# Substitutions in a nanobody against a Cloacibacterium lipoprotein

A tryptophan in a loop is the landmark of this site on the SmpA/OmlA domain-containing lipoprotein of Cloacibacterium normanense. Acidic and hydrophobic residues on helices and strands lie nearby. Every structure and binding outcome here comes from computation, not experiment.

Target: MSYYSKILTIFFSLLLLSCNKEFNSKEWQNTTLEDNLDKNNNRNLMINDLVENKLLMGKNSKEIKTLLGKPDLKDSTKNTFRYETFIDHGWNIDPQYFRGLEIYFNKDSIVTSVKIYEIKTK

Starting nanobody: QVQLQESGGGSVQAGGSLRLSCVASGSTSGIISRDWYRQAPGKQRELVAGITRRGKTKYGDFVKGRFTISRDNAKNTVYLQMDSLKPEDTAVYYCAALKYLRVYAVEQYWGHGTQVTVSS

Backbone model:
């Protein structure tokens, strides 16, 4: 196997890791709680597009609810919305794992930061 | 608490069929998925099949169409129909239920398991 073949293999693997599903509001909002049990659900496939391409930055909270629907969690103290995208409940030997989108608002209810959260529980 | 009880395990010749049942009782509201797992000696527990509260099904890759999960909501029971059984299907089969409590909080319940033995 040539040096260039090994380089091409690494490149292709990196491209697969960065493949994102484009955000679609209807598909995002049609994802149910039970769909979050599948790591390949529409929300979990689209979440990187929302964050990497900054699609929510500068929008107000009303616009966010129109695009994403009702947040799964609202924290008025921190001025955040959260949307769950993946629940890996594991089996008895692994921790449970939760993934989702966290949206931060300023005092004028304008999005200032968007990130992916990950929580492991036991 | 949710209690899960499997039944229907046993011994069968290769190519045969078995039907497993799992009855759920106790505090069953909030269950979002009912699943079957299996564990052979020396192996990790693996997903066989699952069915969500809304009826969506999933199967482990090794199933290849041989097994079918179904449910009877009136009896709080899920079934696993296993056809074209092979010796490599020999394992303890576990019923599981996933209960959603709140954001960031789920609870997994397990049955005691039922032995399936497939002889060549």
């Amino acid at each position: 196997m040539s040096y260039y073949s090994k380089i091409l293999t690494i490149f292709f693997s990196l491209l697969l890791l960065s493949c994102n599903k484009e955000f679609n509001s209807k598909e995002w909002q049609n994802t149910t709680l039970e769909d979050n049990l599948d790591k390949n659900n529409n929300r979990n496939l689209m979440i990187n597009d929302l964050v990497e391409n900054k699609l929510l930055m500068g929008k107000n909270s009303k616009e966010i609810k129109t695009l994403l629907g009702k947040p799964d969690l609202k924290d008025s103290t921190k001025n955040t919305f959260r949307y769950e995208t993946f629940i890996d409940h594991g089996w008895n030997i692994d921790p449970q794992y939760f993934r989702g989108l966290e949206i931060y608002f300023n005092k004028d209810s304008i999005v200032t930061s968007v990130k992916i959260y990950e929580i492991k529980t036991k | 608490q949710v209690q899960l009880q499997e039944s229907g395990g046993g011994s069968v010749q290769a190519g045969g069929s078995l039907r497993l049942s799992c009855v759920a009782s106790g505090s069953t509201s909030g269950i979002i998925s009912r699943d079957w797992y299996r564990q052979a000696p020396g192996k990790q527990r693996e997903l066989v099949a699952g069915i969500t509260r809304r009826g969506k099904t999933k199967y482990g890759d090794f199933v290849k169409g041989r097994f079918t999960i179904s449910r009877d909501n009136a009896k709080n029971t899920v079934y696993l129909q296993m056809d074209s059984l092979k010796p490599e299907d020999t394992a303890v089969y576990y019923c599981a239920a996933l209960k959603y409590l709140r954001v960031y909080a789920v609870e997994q319940y397990w049955g005691h398991g039922t032995q399936v033995t497939v002889s060549s």

Numbering is sequential along each chain, without an antibody scheme. Substitutions are always in the binder, and each step is compared with the template, the best design so far.

## Y104G

Is Y104G likely to make the binder stickier toward the target?

Prediction: Yes, likely stickier. In CDR3, Tyr104 hydrogen-bonds to target Arg82 and lies against Phe98, Tyr117 and Ile119. Glycine keeps only the backbone hydrogen bond to target Glu84, while binder Val103 gains contact with Tyr117. Removing the side chain may let the loop settle more comfortably against the strands. Y104G enters the template.

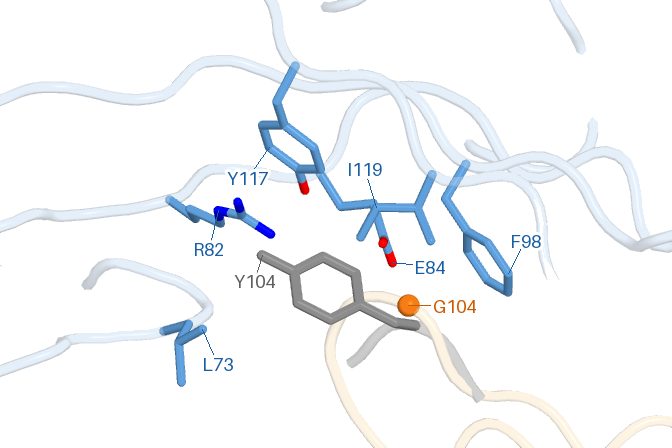
Y104G near target Arg82, Glu84 and Phe98, with the old side chain gray, the new residue orange and target residues blue. Dashes in these pictures mark polar contacts in a single prediction; the discussion ignores those that don't recur across predictions.

## I32L+R53K+K58R

In the model, does I32L+R53K+K58R tighten or loosen the complex?

Prediction: Neither; the modelled complex is about as tight. Leu32 in CDR1 touches target Leu33, Glu34 and Leu37, as isoleucine does. In CDR2, Lys53 replaces arginine's salt bridge to Glu34 with a backbone hydrogen bond, but binder Arg54 picks up that bridge, perhaps compensating. Arg58 only grazes target His89. The template stays.

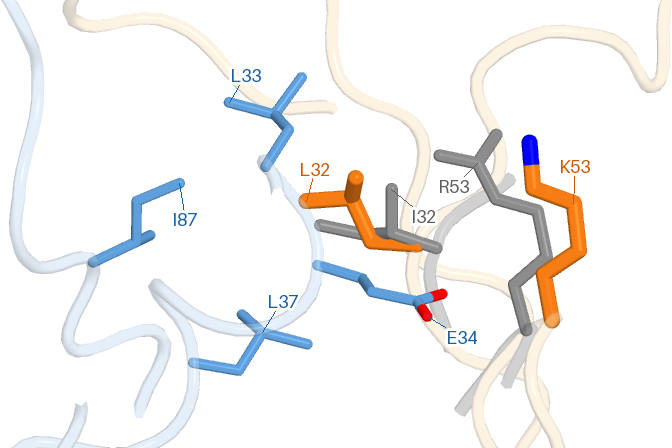
I32L and R53K beside target Leu33, Glu34 and Leu37.

## I32P+R53D+Y100F

Would I32P+R53D+Y100F be expected to raise or lower binding?

Prediction: Lower it sharply, most likely. No reliable pose emerges, so explanations rest on the old contacts. Proline could distort CDR1 at the target's helical patch, aspartate puts negative charge near target Glu34, and phenylalanine lacks the hydroxyl with which CDR3's Tyr100 can bond to Glu84. None is carried forward.

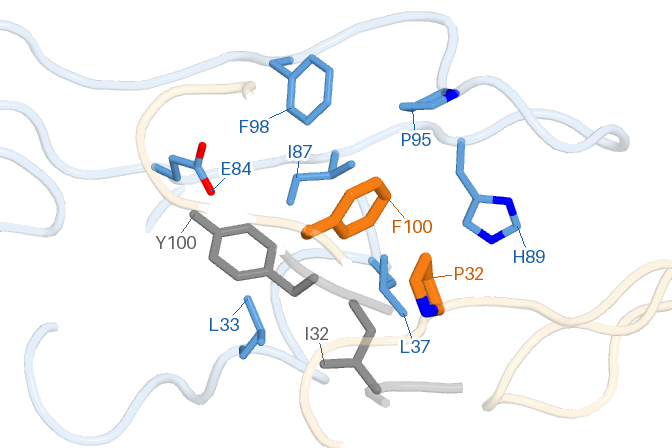
I32P and Y100F with target Leu33, Leu37, Glu84 and Ile87.

## R53K+R54K+V103P

Is R53K+R54K+V103P likely to make the binder stickier?

Prediction: Yes, likely stickier. Lys53 again trades its salt bridge for a backbone hydrogen bond to target Glu34. Lys54 preserves arginine's hydrogen bond to target Thr32 and salt bridge to Asp35, adding a backbone bond to Glu34. Pro103 keeps valine's contacts with target Asp72 and Leu73 but touches Arg82 instead of Tyr117. Its ring may steady CDR3, though no substitution can be credited alone. All three join the template.

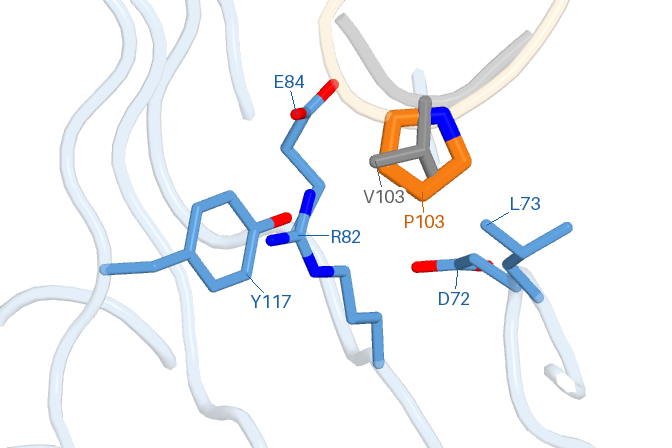
V103P among target Asp72, Leu73, Arg82 and Tyr117.

## S33V+Y100W+V106T

Does S33V+Y100W+V106T tighten or loosen the modelled complex?

Prediction: Neither, to any clear degree. In CDR1, Val33 rests against target Leu37, His89 and Trp91, where serine makes little contact. In CDR3, Trp100 keeps the Glu84 hydrogen bond and reaches target Asp72, while Thr106 adds target Pro95. Losses elsewhere, including binder Lys56's salt bridge to Asp38, may offset these gains. The template stays.

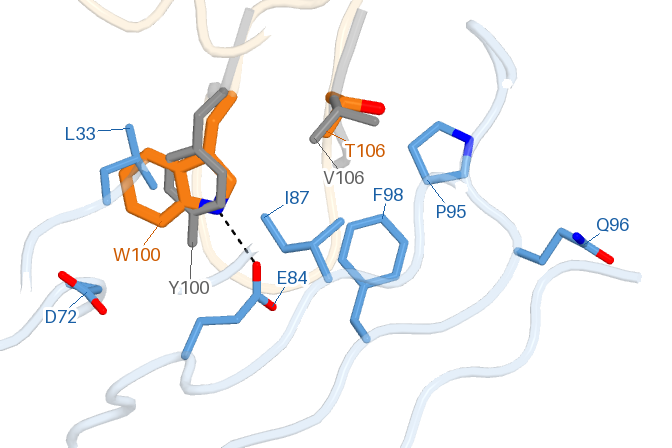
Y100W and V106T near target Asp72, Glu84, Pro95 and Phe98.

## G104V+A105Y+V106W

Should G104V+A105Y+V106W raise or lower binding?

Prediction: Lower it greatly, most likely. Val104 regains contact with target Phe98, Tyr117 and Ile119, Tyr105 finds no lasting partner, and Trp106 covers Pro95 and Phe98. However, binder Leu47 and Lys58 leave target Trp91, and Lys54 loses its salt bridge to target Asp35. The bulkier CDR3 may displace the rest of the binder. The set is dropped.

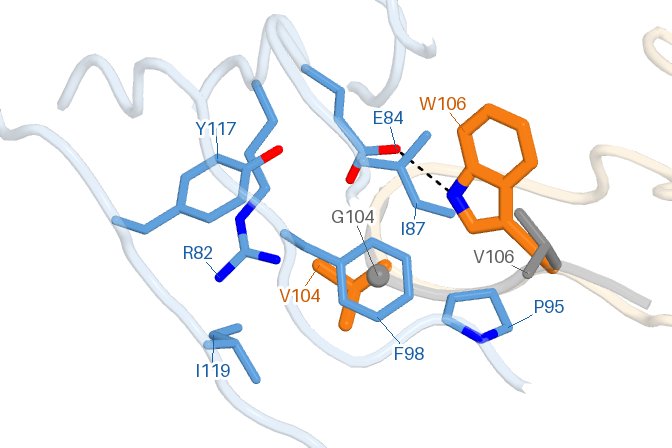
G104V and V106W by target Pro95, Phe98, Tyr117 and Ile119.

## K54H+K56H+V106Q

Is K54H+K56H+V106Q likely to make the binder stickier?

Prediction: No, likely far less sticky. The model cannot place this variant with confidence. Mostly neutral histidines would be poor replacements for the CDR2 lysines paired with target Asp35 and Asp38, and glutamine brings a polar group to target Phe98. Their separate effects are unknown, and none is kept.

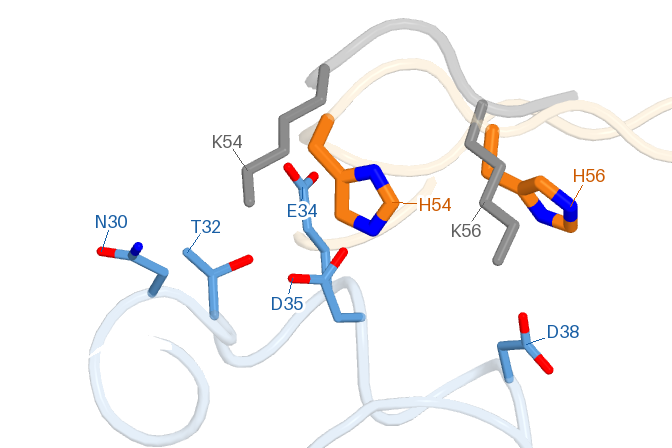
K54H and K56H, laid onto the earlier design's pose, near target Thr32, Glu34, Asp35 and Asp38.

## K58R

In the model, does K58R tighten or loosen the complex?

Prediction: Neither; it is essentially unchanged. Lys58 lies against target Trp91, whereas arginine just brushes His89 and Gly90. Binder Tyr37 gains a hydrogen bond to His89, but the exchange appears even. The template keeps lysine.

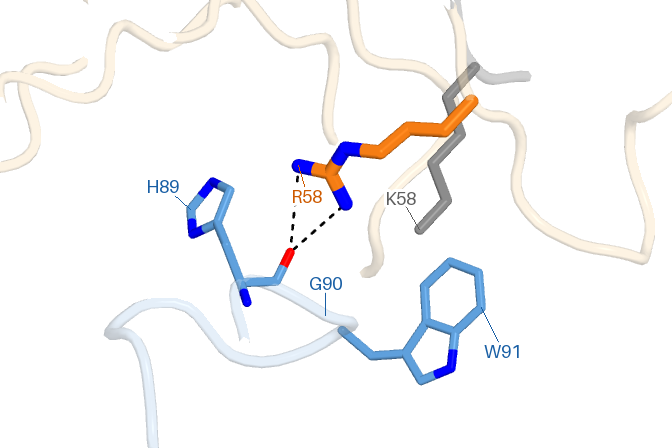
K58R beside target His89, Gly90 and Trp91.

## Q108R

Would Q108R be expected to raise or lower binding?

Prediction: Neither; binding would likely stay similar. Gln108 in CDR3 hardly reaches target His89, while the longer arginine hydrogen-bonds to it and touches Ile93. The contacts do not explain why this brings no gain. Glutamine remains.

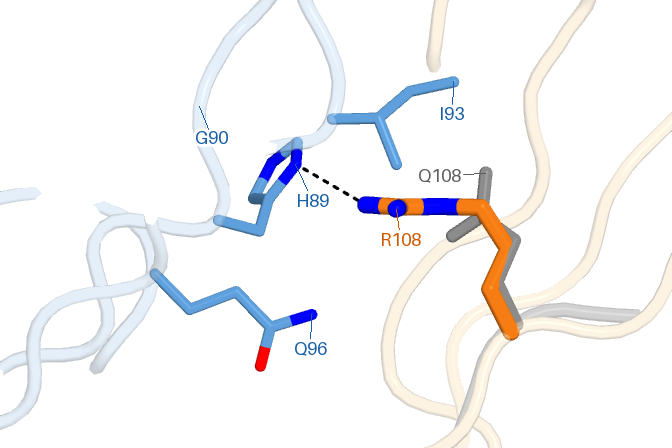
Q108R near target His89 and Ile93.

## T52V+K53T+K58R

Is T52V+K53T+K58R likely to make the binder stickier?

Prediction: No, likely less sticky. Val52 loses most of threonine's contact with target Glu34. Thr53 touches that glutamate, but the backbone hydrogen bonds from binder positions 53 and 54 disappear. Arg58 again leaves target Trp91. Since K58R alone is neutral, the weakened hold on Glu34 is the likelier cause. The template stays.

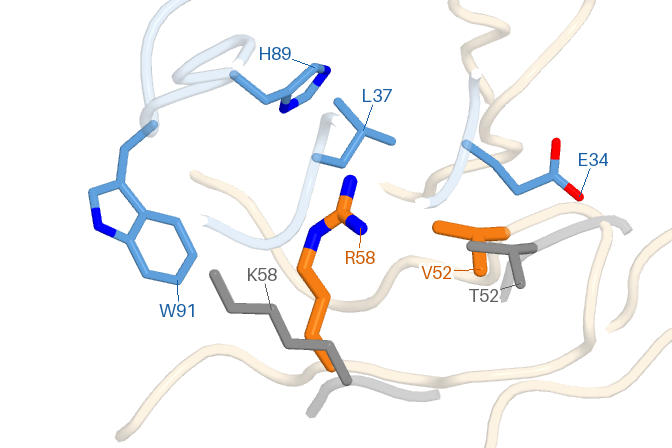
T52V and K58R with target Glu34, Leu37, His89 and Trp91.

## V106T

Does V106T tighten or loosen the modelled complex?

Prediction: Neither; it stays much the same. Threonine is branched like valine and sits against target Phe98 in the same way, suggesting that shape matters more here than the added hydroxyl. The template keeps valine.

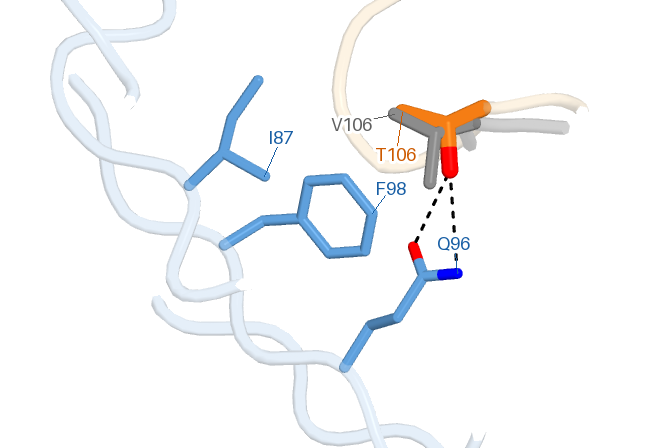
V106T next to target Phe98.

## I32L+Y100R+A105L

Should I32L+Y100R+A105L raise or lower binding?

Prediction: Lower it, most likely. Arg100 forms salt bridges with target Asp72 and Glu84 but gives up tyrosine's packing against Ile87. Leu105, like alanine, scarcely meets target Phe98. Binder Leu32, Lys53 and Lys54 each lose contact or bonding with target Glu34, which may outweigh the new charge pairs. The set is dropped.

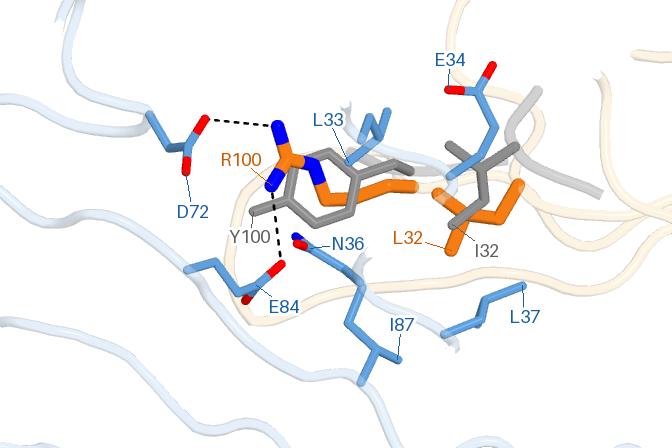
Y100R and I32L near target Leu33, Glu34, Asp72 and Glu84.

## G50E+T52N+G104N

Is G50E+T52N+G104N likely to make the binder stickier?

Prediction: No, likely much less sticky. In CDR2, Glu50 brings charge where glycine skims target Trp91, and binder Leu47 loses that tryptophan. Asn52 still touches target Glu34, but the neighboring backbone hydrogen bonds vanish. Asn104 hydrogen-bonds to target Tyr117 and contacts Phe98 and Ile119. Filling either glycine's space may shift the binder. None is kept.

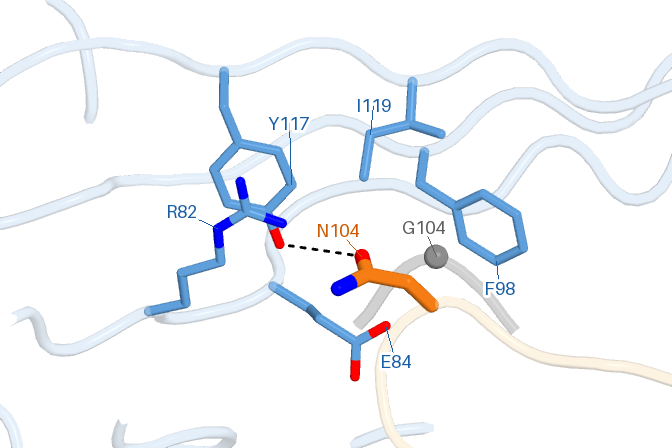
G104N by target Phe98, Tyr117 and Ile119.

## D35N

In the model, does D35N tighten or loosen the complex?

Prediction: Neither; the modelled complex holds about equally well. The binder's Asp35, in CDR1, only skirts target Trp91. Asparagine removes the charge and hydrogen-bonds to the backbone of target Gly90, perhaps merely replacing a bond to water. Aspartate remains.

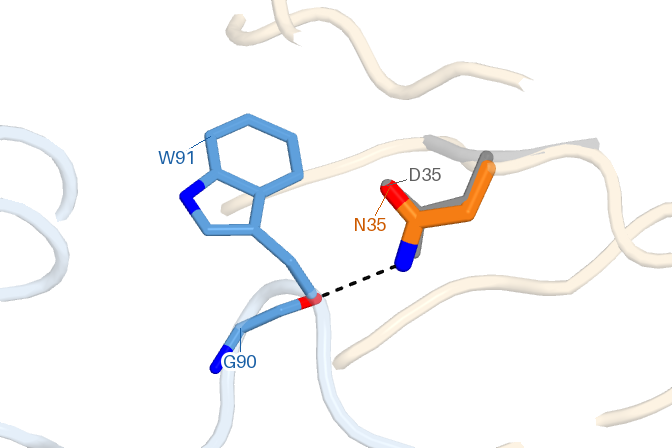
D35N beside target Gly90 and Trp91.

## K58R+Y100W+V106T

Would K58R+Y100W+V106T be expected to raise or lower binding?

Prediction: Raise it, most likely. Arg58 leaves target Trp91 and now hydrogen-bonds to His89 and the Gly90 backbone. Trp100 keeps target Leu33 and the Glu84 bond, exchanging Ile87 for Asp72, while Thr106 touches Pro95 as well as Phe98. Binder framework residue Tyr37 also engages target His89, Asn92 and Ile93. K58R and V106T are each neutral alone, and Y100W+V106T is neutral alongside S33V, so the gain may depend on the combination. All three join the template.

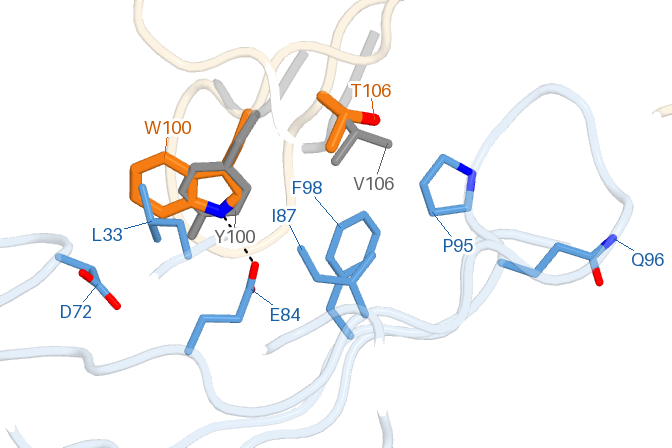
Y100W and V106T with target Leu33, Asp72, Glu84, Pro95 and Phe98.

## What this target wants from a binder

The best design carries R53K+R54K+K58R+Y100W+V103P+G104+V106T, with that glycine coming from Y104G. It is predicted to bind far better than the start, with moderate confidence in its interface.

Final nanobody: QVQLQESGGGSVQAGGSLRLSCVASGSTSGIISRDWYRQAPGKQRELVAGITKKGKTRYGDFVKGRFTISRDNAKNTVYLQMDSLKPEDTAVYYCAALKWLRPGATEQYWGHGTQVTVSS

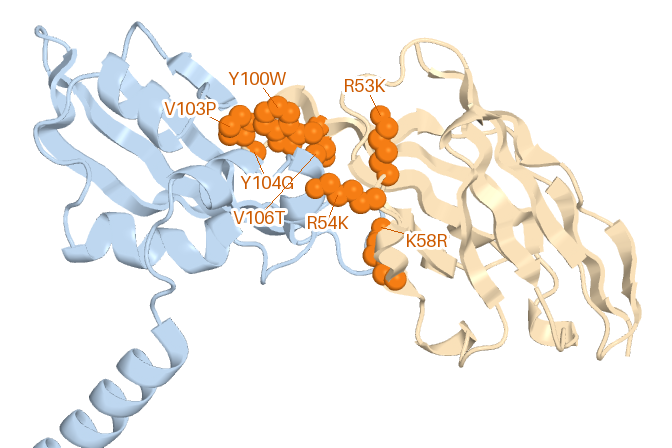
The whole final complex, with the target pale blue, the binder pale orange and side chains that differ from the start as orange spheres.

At the target's helical patch, the predictions favor a branched hydrophobic binder residue at 32 against Leu33 and Leu37. They also favor Thr52 and Lys53 at target Glu34, with Lys54 and Lys56 facing target Asp35 and Asp38.

Along the strands, they favor an aromatic hydrogen-bond donor at binder position 100 for target Glu84, a compact Pro103, Gly104, and a small branched residue at 106 against Phe98. The target's loop from His89 to Ile93 is held by binder Tyr37, Leu47 and Arg58, the arginine helping only as part of a combination.

The predictions disfavor side chains at binder position 104, bulk across 105 and 106, acidic residues at 50 or 53, and loss of CDR2's positive charges, although most of this evidence comes from grouped substitutions. Extra contacts alone often bring no predicted gain, especially when the hold on target Glu34 or Trp91 slips.